Biochemist: The target is a heme oxygenase from Hyphomicrobiales: MTTSLRRFQLRERTAAAHAMVDAAIGDFTSLDNYRRYLTSLYRFRAPLEADLSADWSAVLGRWRPAAVADELRLDMIDLGVELPALERRGTPIGACDLLGTLYVLEGSSLGAQLLYKRARELGLSANYGARHLARQCARLKDWRAFLDILEADGQFDIEAATLASLSTFAAAASAFGARA

The starting nanobody, numbered sequentially along its chain, is: DVQLVESGGGLVQAGGSLRLSCAASGFTFSDDEMYWGRQAPGKGREWVSGITASGRHSAYASSVKGRFTISRDNAKNTLYLQMNNLKPEDTALYYCVKEEYILSSFGFIPRPKDYWGQGTQVTVSS

Structural biologist: All structures and binding changes here are computed, with none confirmed by measurement.

Biochemist: Can you tell me whether Asp32Ser, Tyr35Asp, Arg56Leu and Tyr101Ile together improve or worsen binding?

Structural biologist: They worsen predicted binding greatly, and no reliable pose emerges. In the parent sequence, CDR1's Tyr35 touches target Leu5 and hydrogen-bonds to Arg7, CDR2's Arg56 pairs with target Asp148, and CDR3's Tyr101 rests on target Leu110. Asp32 has no consistent partner. Losing the aromatic rings or the salt bridge could each matter.

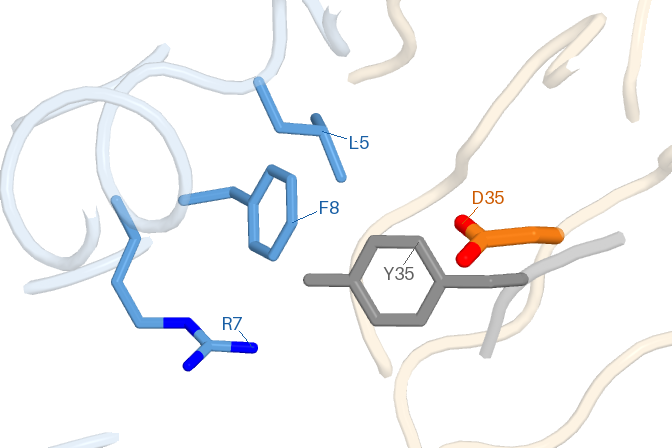
Tyr35Asp near target Leu5, Arg7 and Phe8, with the old side chain gray, the new orange and target residues blue. Throughout, dashed lines are the polar contacts of just the one model drawn; the text counts only contacts that most of the models share.

Biochemist: Do Arg56Lys and Phe106Ser weaken or strengthen binding?

Structural biologist: They strengthen it in the prediction, so this becomes the parent sequence. Lys56 only brushes target Asp148, and in CDR3, Ser106 grazes target Asp22, Ile25 and Gly26 where phenylalanine lay against Ile25. Both contacts get lighter, so they don't explain the gain.

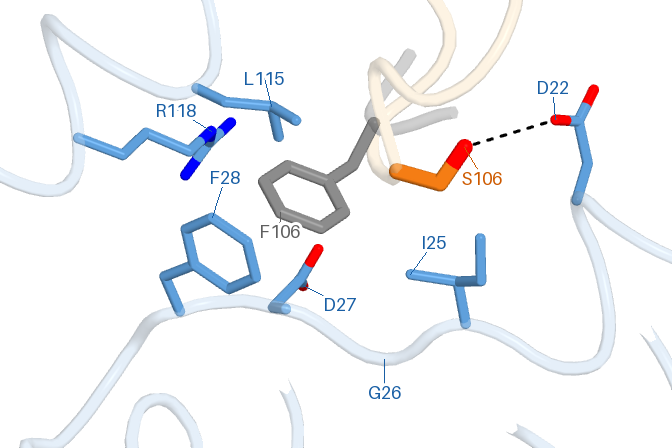
Phe106Ser beside target Asp22, Ile25 and Gly26.

Biochemist: How do Phe108Glu and Arg111Ser, both in CDR3, look for binding?

Structural biologist: Very poor; modelled binding deteriorates sharply. The binder's Phe108 fills a largely hydrophobic pocket including target Val21, Ile25, Phe44 and Phe176, whereas glutamate lies against Leu115 instead. Ser111 also gives up arginine's salt bridge to target Asp22. Putting a charge in place of that enclosed ring is a likely cost.

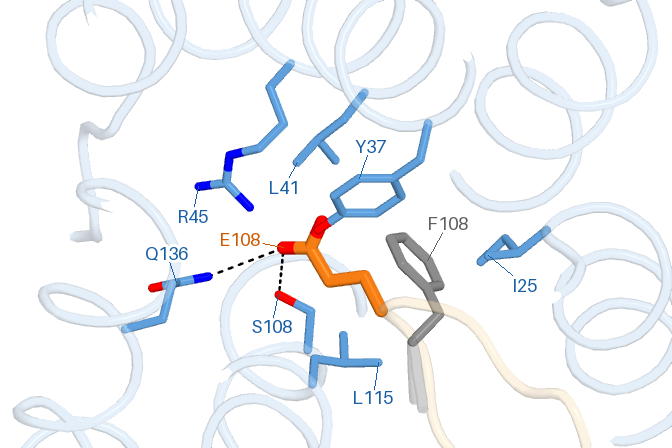
Phe108Glu with target Ile25, Leu41 and Leu115.

Biochemist: Do Glu99Gln and Leu103Ile in CDR3 improve or worsen binding?

Structural biologist: They're predicted to worsen it. Glu99 forms salt bridges with target Arg7 and Arg11, which neutral glutamine hardly reaches. Ile103 keeps leucine's contact with target Leu114 and adds Gly111, so I suspect the lost charge.

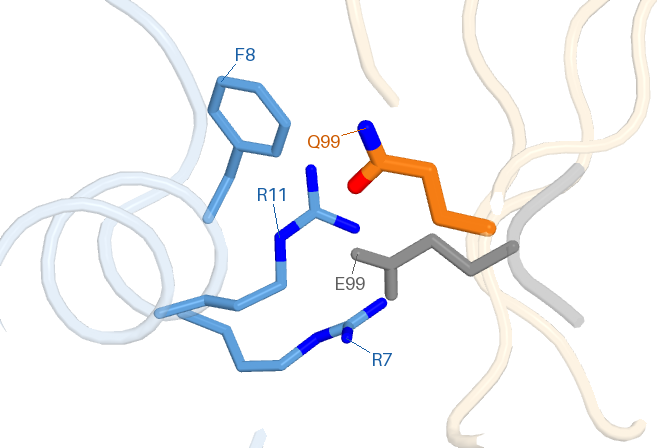
Glu99Gln facing target Arg7, Phe8 and Arg11.

Biochemist: Do Glu33Met in CDR1 and His57Lys in CDR2 weaken or strengthen binding?

Structural biologist: They weaken computed binding severely, leaving the pose uncertain. Glu33 sits against target Leu5 and Leu147 and pairs with Arg7, though close to negative Glu151. His57 lies on target Asp148, Glu151 and Ala152, hydrogen-bonding to Asp148's backbone. Flexible replacements may fit poorly, but I can't separate their effects.

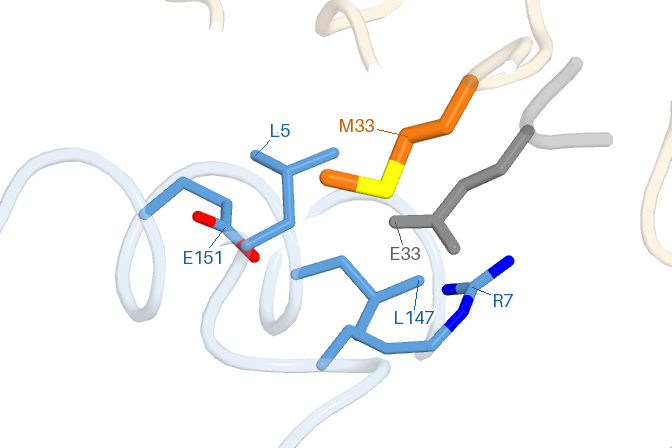
Glu33Met among target Leu5, Arg7, Leu147 and Glu151.

Biochemist: How do His57Val and CDR3's Ile109Tyr look?

Structural biologist: Very poor, with a large predicted drop. Val57 loses the contact and hydrogen bond with target Asp148. Tyr109 keeps isoleucine's backbone hydrogen bond to target His18 but loses Val104 and Phe169. That nonpolar pocket may be unable to accommodate a hydroxyl.

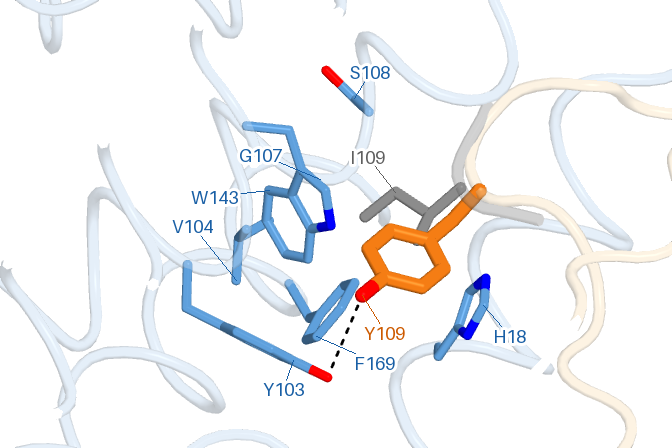
Ile109Tyr near target His18, Val104 and Phe169.

Biochemist: Can you tell me whether Gly50Phe, Ser105Asn, Gly107Pro and Arg111Thr improve or worsen binding?

Structural biologist: They worsen it greatly in the model, which finds no dependable placement. In the parent sequence, CDR2's Gly50 skims target Leu5, while CDR3's Ser105 and Gly107 touch the target only lightly. Replacing the glycines could crowd the interface or strain the loops, and threonine cannot reproduce Arg111's salt bridge to target Asp22.

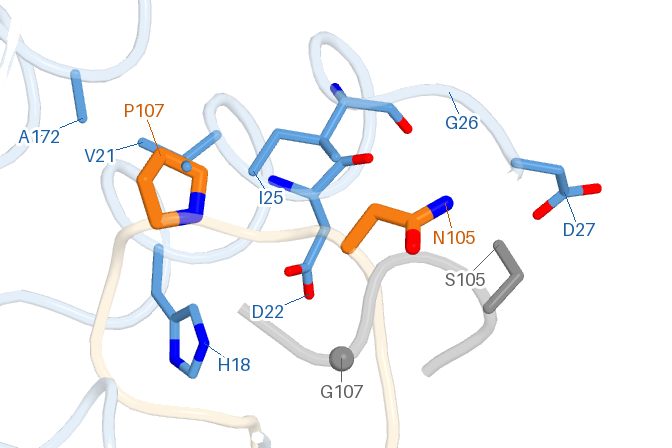
Gly107Pro and Ser105Asn, laid onto the parent sequence's pose, near target Asp22, Ile25 and Asp27.

Biochemist: Do Ile109Phe and Pro112Ser in CDR3 weaken or strengthen binding?

Structural biologist: They're expected to strengthen it, and both carry forward. Phe109 retains isoleucine's contacts, including target His18, Val104 and Phe169, and also reaches Tyr103 and Leu110. Ser112 hydrogen-bonds to target Arg11, which proline merely rested against. Either may help, and the contrast with tyrosine suggests the pocket prefers a ring without a hydroxyl.

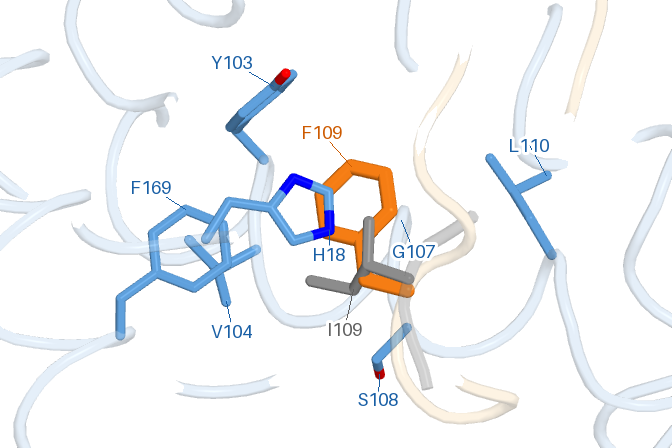
Ile109Phe among target His18, Tyr103, Val104, Leu110 and Phe169.

Biochemist: How do Tyr101Asp and Ser106Leu look for binding?

Structural biologist: Very poor; computed binding falls steeply. Tyr101 hydrogen-bonds to target Arg7 and touches Leu110, while the shorter aspartate holds on to nothing. Ser106, hydrogen-bonded to target Asp22 in this parent sequence, becomes a leucine that cannot make that side-chain bond. The binder's Phe109 also loses some packing, so the disturbance seems to spread along CDR3.

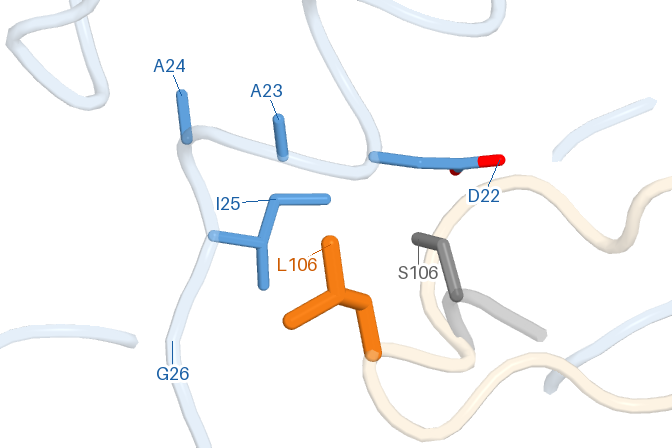
Ser106Leu beside target Asp22, Ile25 and Gly26.

Biochemist: Do Ser54Ile and Ser58Ile in CDR2 improve or worsen binding?

Structural biologist: They worsen predicted binding. Ser54 loses its hydrogen bond to target Asp148, as does the binder's nearby Thr52. Ser58 only grazed target Leu5, and neither isoleucine finds a lasting contact. The target's carboxylate probably wants hydroxyl partners.

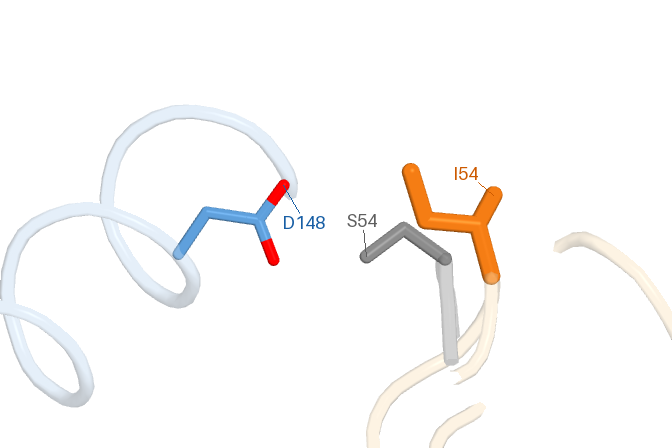
Ser54Ile near target Asp148.

Biochemist: Do Ser30Asp, Glu33Ile, Ser104Thr and Ser105Pro weaken or strengthen binding?

Structural biologist: They strengthen modelled binding, giving a new parent sequence. In CDR1, Ile33 trades the salt bridge for packing against target Arg7 and Phe8, keeps Leu5 and Leu147, and removes a negative charge near Glu151. Methionine removed that charge too, so branched shape may matter, or its companion His57Lys was the problem. Asp30 keeps a backbone hydrogen bond to target Arg144. In CDR3, Thr104 makes only glancing contact, while Pro105 gains a backbone hydrogen bond to target Arg118. The credit belongs to the group.

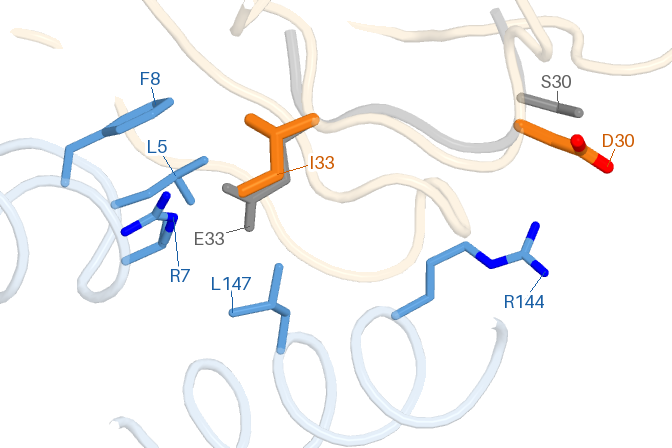
Glu33Ile and Ser30Asp with target Leu5, Arg7, Phe8, Arg144 and Leu147.

Biochemist: How do His57Val and CDR3's Lys113Tyr look?

Structural biologist: Unremarkable, with predicted binding about unchanged, so the parent sequence stays. Valine covers target Asp148, Glu151 and Ala152 as histidine does. Tyr113 just brushes target Arg11, where lysine had no regular partner. This points toward Ile109Tyr as the trouble in the earlier valine variant, although the background differs.

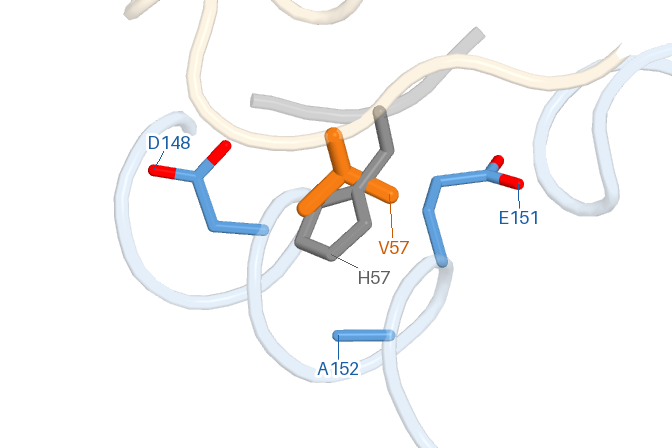
His57Val against target Asp148, Glu151 and Ala152.

Biochemist: Can you tell me whether Tyr35Asp, Thr52Asp, Gly107Leu and Phe109Pro improve or worsen binding?

Structural biologist: They worsen it drastically in the prediction, with no trustworthy pose. Tyr35 here lies on target Phe8, and aspartate removes its ring. Asp52 would set a negative charge where threonine hydrogen-bonds to target Asp148. Leucine adds bulk where glycine skirts a target helix. Proline lacks both Phe109's ring and a backbone NH, which could cost the bond to target His18. Any of these might contribute.

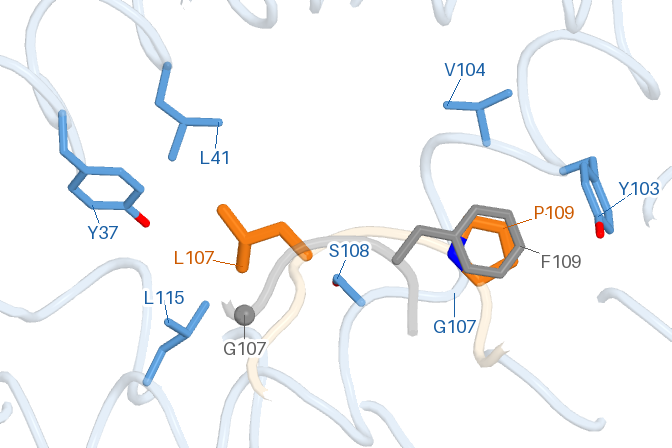
Phe109Pro and Gly107Leu near target Tyr103, Val104, Ser108 and Leu115.

Biochemist: Do His57Thr, Thr104Ile, Gly107Glu and Arg111His weaken or strengthen binding?

Structural biologist: Neither; computed binding is steady, and none is kept. Thr57 retains only target Glu151, and Ile104 stays peripheral. Glu107 brings a like charge near target Asp22, while His111 hydrogen-bonds to that aspartate and keeps arginine's contact with His18. Gains and losses may cancel, but the binder's position 107 apparently need not be glycine.

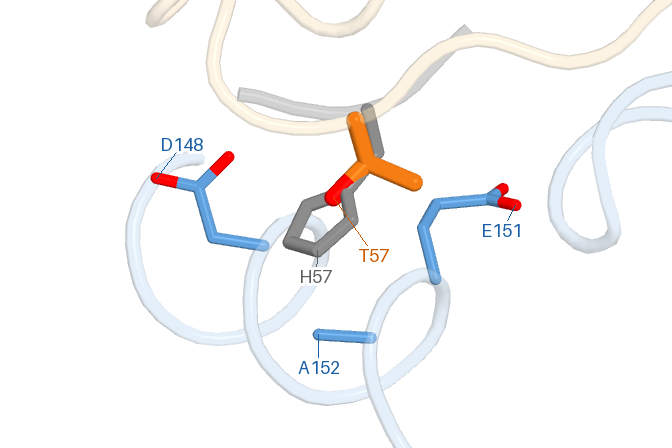
His57Thr beside target Asp148, Glu151 and Ala152.

Biochemist: How does His57Val look with Arg111Lys?

Structural biologist: Much like the parent sequence in predicted binding, and it isn't adopted. Val57 keeps target Glu151 and Ala152 but lets go of Asp148. Lys111 only skims target His18 and Asp22, where arginine leaned on His18. Neither lost contact seems essential.

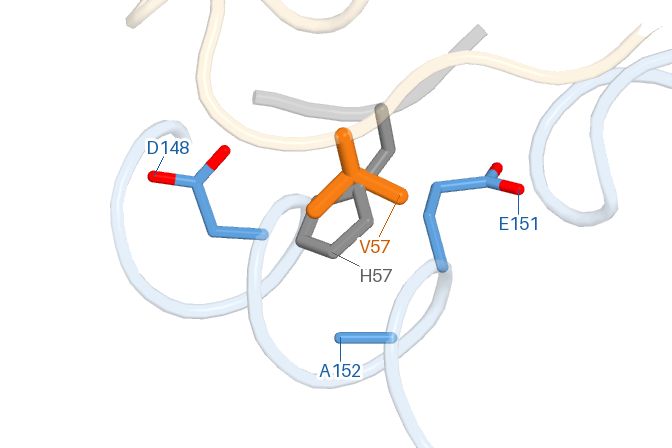
His57Val near target Asp148, Glu151 and Ala152.

Biochemist: Does Ser54Thr with Arg111Lys improve or worsen binding?

Structural biologist: Neither; it looks neutral in the model, so the parent sequence stands. Thr54 preserves the hydrogen bond to target Asp148 and adds some packing, while Lys111 shifts from target His18 to Ala19 and Asp22. Set beside isoleucine, threonine suggests that the hydroxyl is what counts at 54.

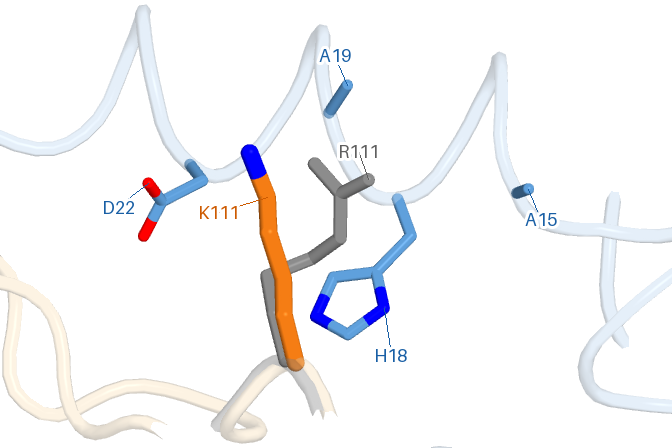
Arg111Lys by target Ala15, His18, Ala19 and Asp22.

Biochemist: Do His57Tyr and Pro105Leu weaken or strengthen binding?

Structural biologist: Neither; expected binding holds level, and they aren't carried forward. Tyr57 covers the same target residues as histidine. Leu105 keeps the hydrogen bond to target Arg118, which uses the backbone and so apparently doesn't require proline.

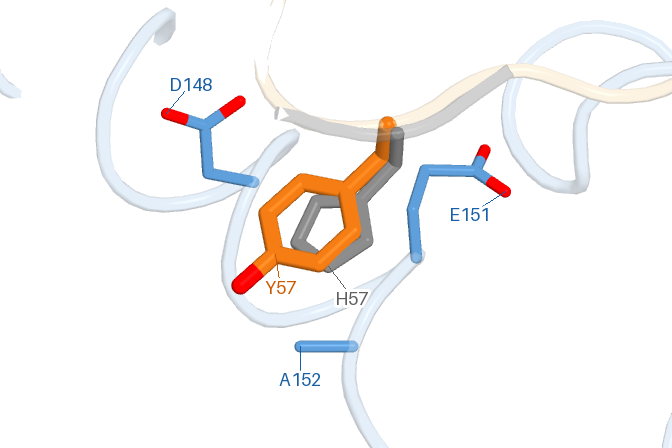
His57Tyr against target Asp148, Glu151 and Ala152.

Biochemist: Which design comes out best overall?

Structural biologist: The one carrying Ser30Asp, Glu33Ile, Arg56Lys, Ser104Thr, Ser105Pro, Phe106Ser, Ile109Phe and Pro112Ser. It is predicted to bind far better than the start, with a confidently modelled interface.

Its sequence is: DVQLVESGGGLVQAGGSLRLSCAASGFTFDDDIMYWGRQAPGKGREWVSGITASGKHSAYASSVKGRFTISRDNAKNTLYLQMNNLKPEDTALYYCVKEEYILTPSGFFPRSKDYWGQGTQVTVSS

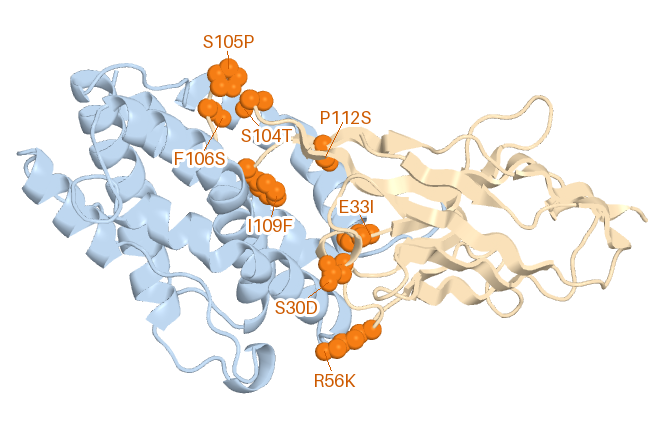
The final complex, with the target pale blue, the binder pale orange and side chains differing from the start as orange spheres.

Biochemist: What does this target want from a binder?

Structural biologist: The predictions favor hydrophobic anchors surrounded by matched polar groups. In CDR3, Phe108 fills the pocket by target Val21, Ile25 and Phe44, and Phe109 the one by His18, Val104 and Phe169. In CDR1, Ile33 and Tyr35 cover the patch around target Phe8.

Acidic side chains suit the target's arginines: the binder's Glu99 pairs with Arg7 and Arg11, Asp114 with Arg11, and Asp31 with Arg144. Small hydroxyl residues suit its aspartates, with Thr52 and Ser54 at Asp148 and Ser106 at Asp22. Ser112 and Tyr101 add hydrogen bonds to target Arg11 and Trp143. Binder positions 57, 105 and 111 accept several side chains.

The predictions argue against charge at 108, tyrosine or proline at 109, neutralizing Glu99, stripping the hydroxyls at 52, 54 or 106, and replacing Tyr35 or Tyr101. Each warning is an inference from variants that change several residues at once.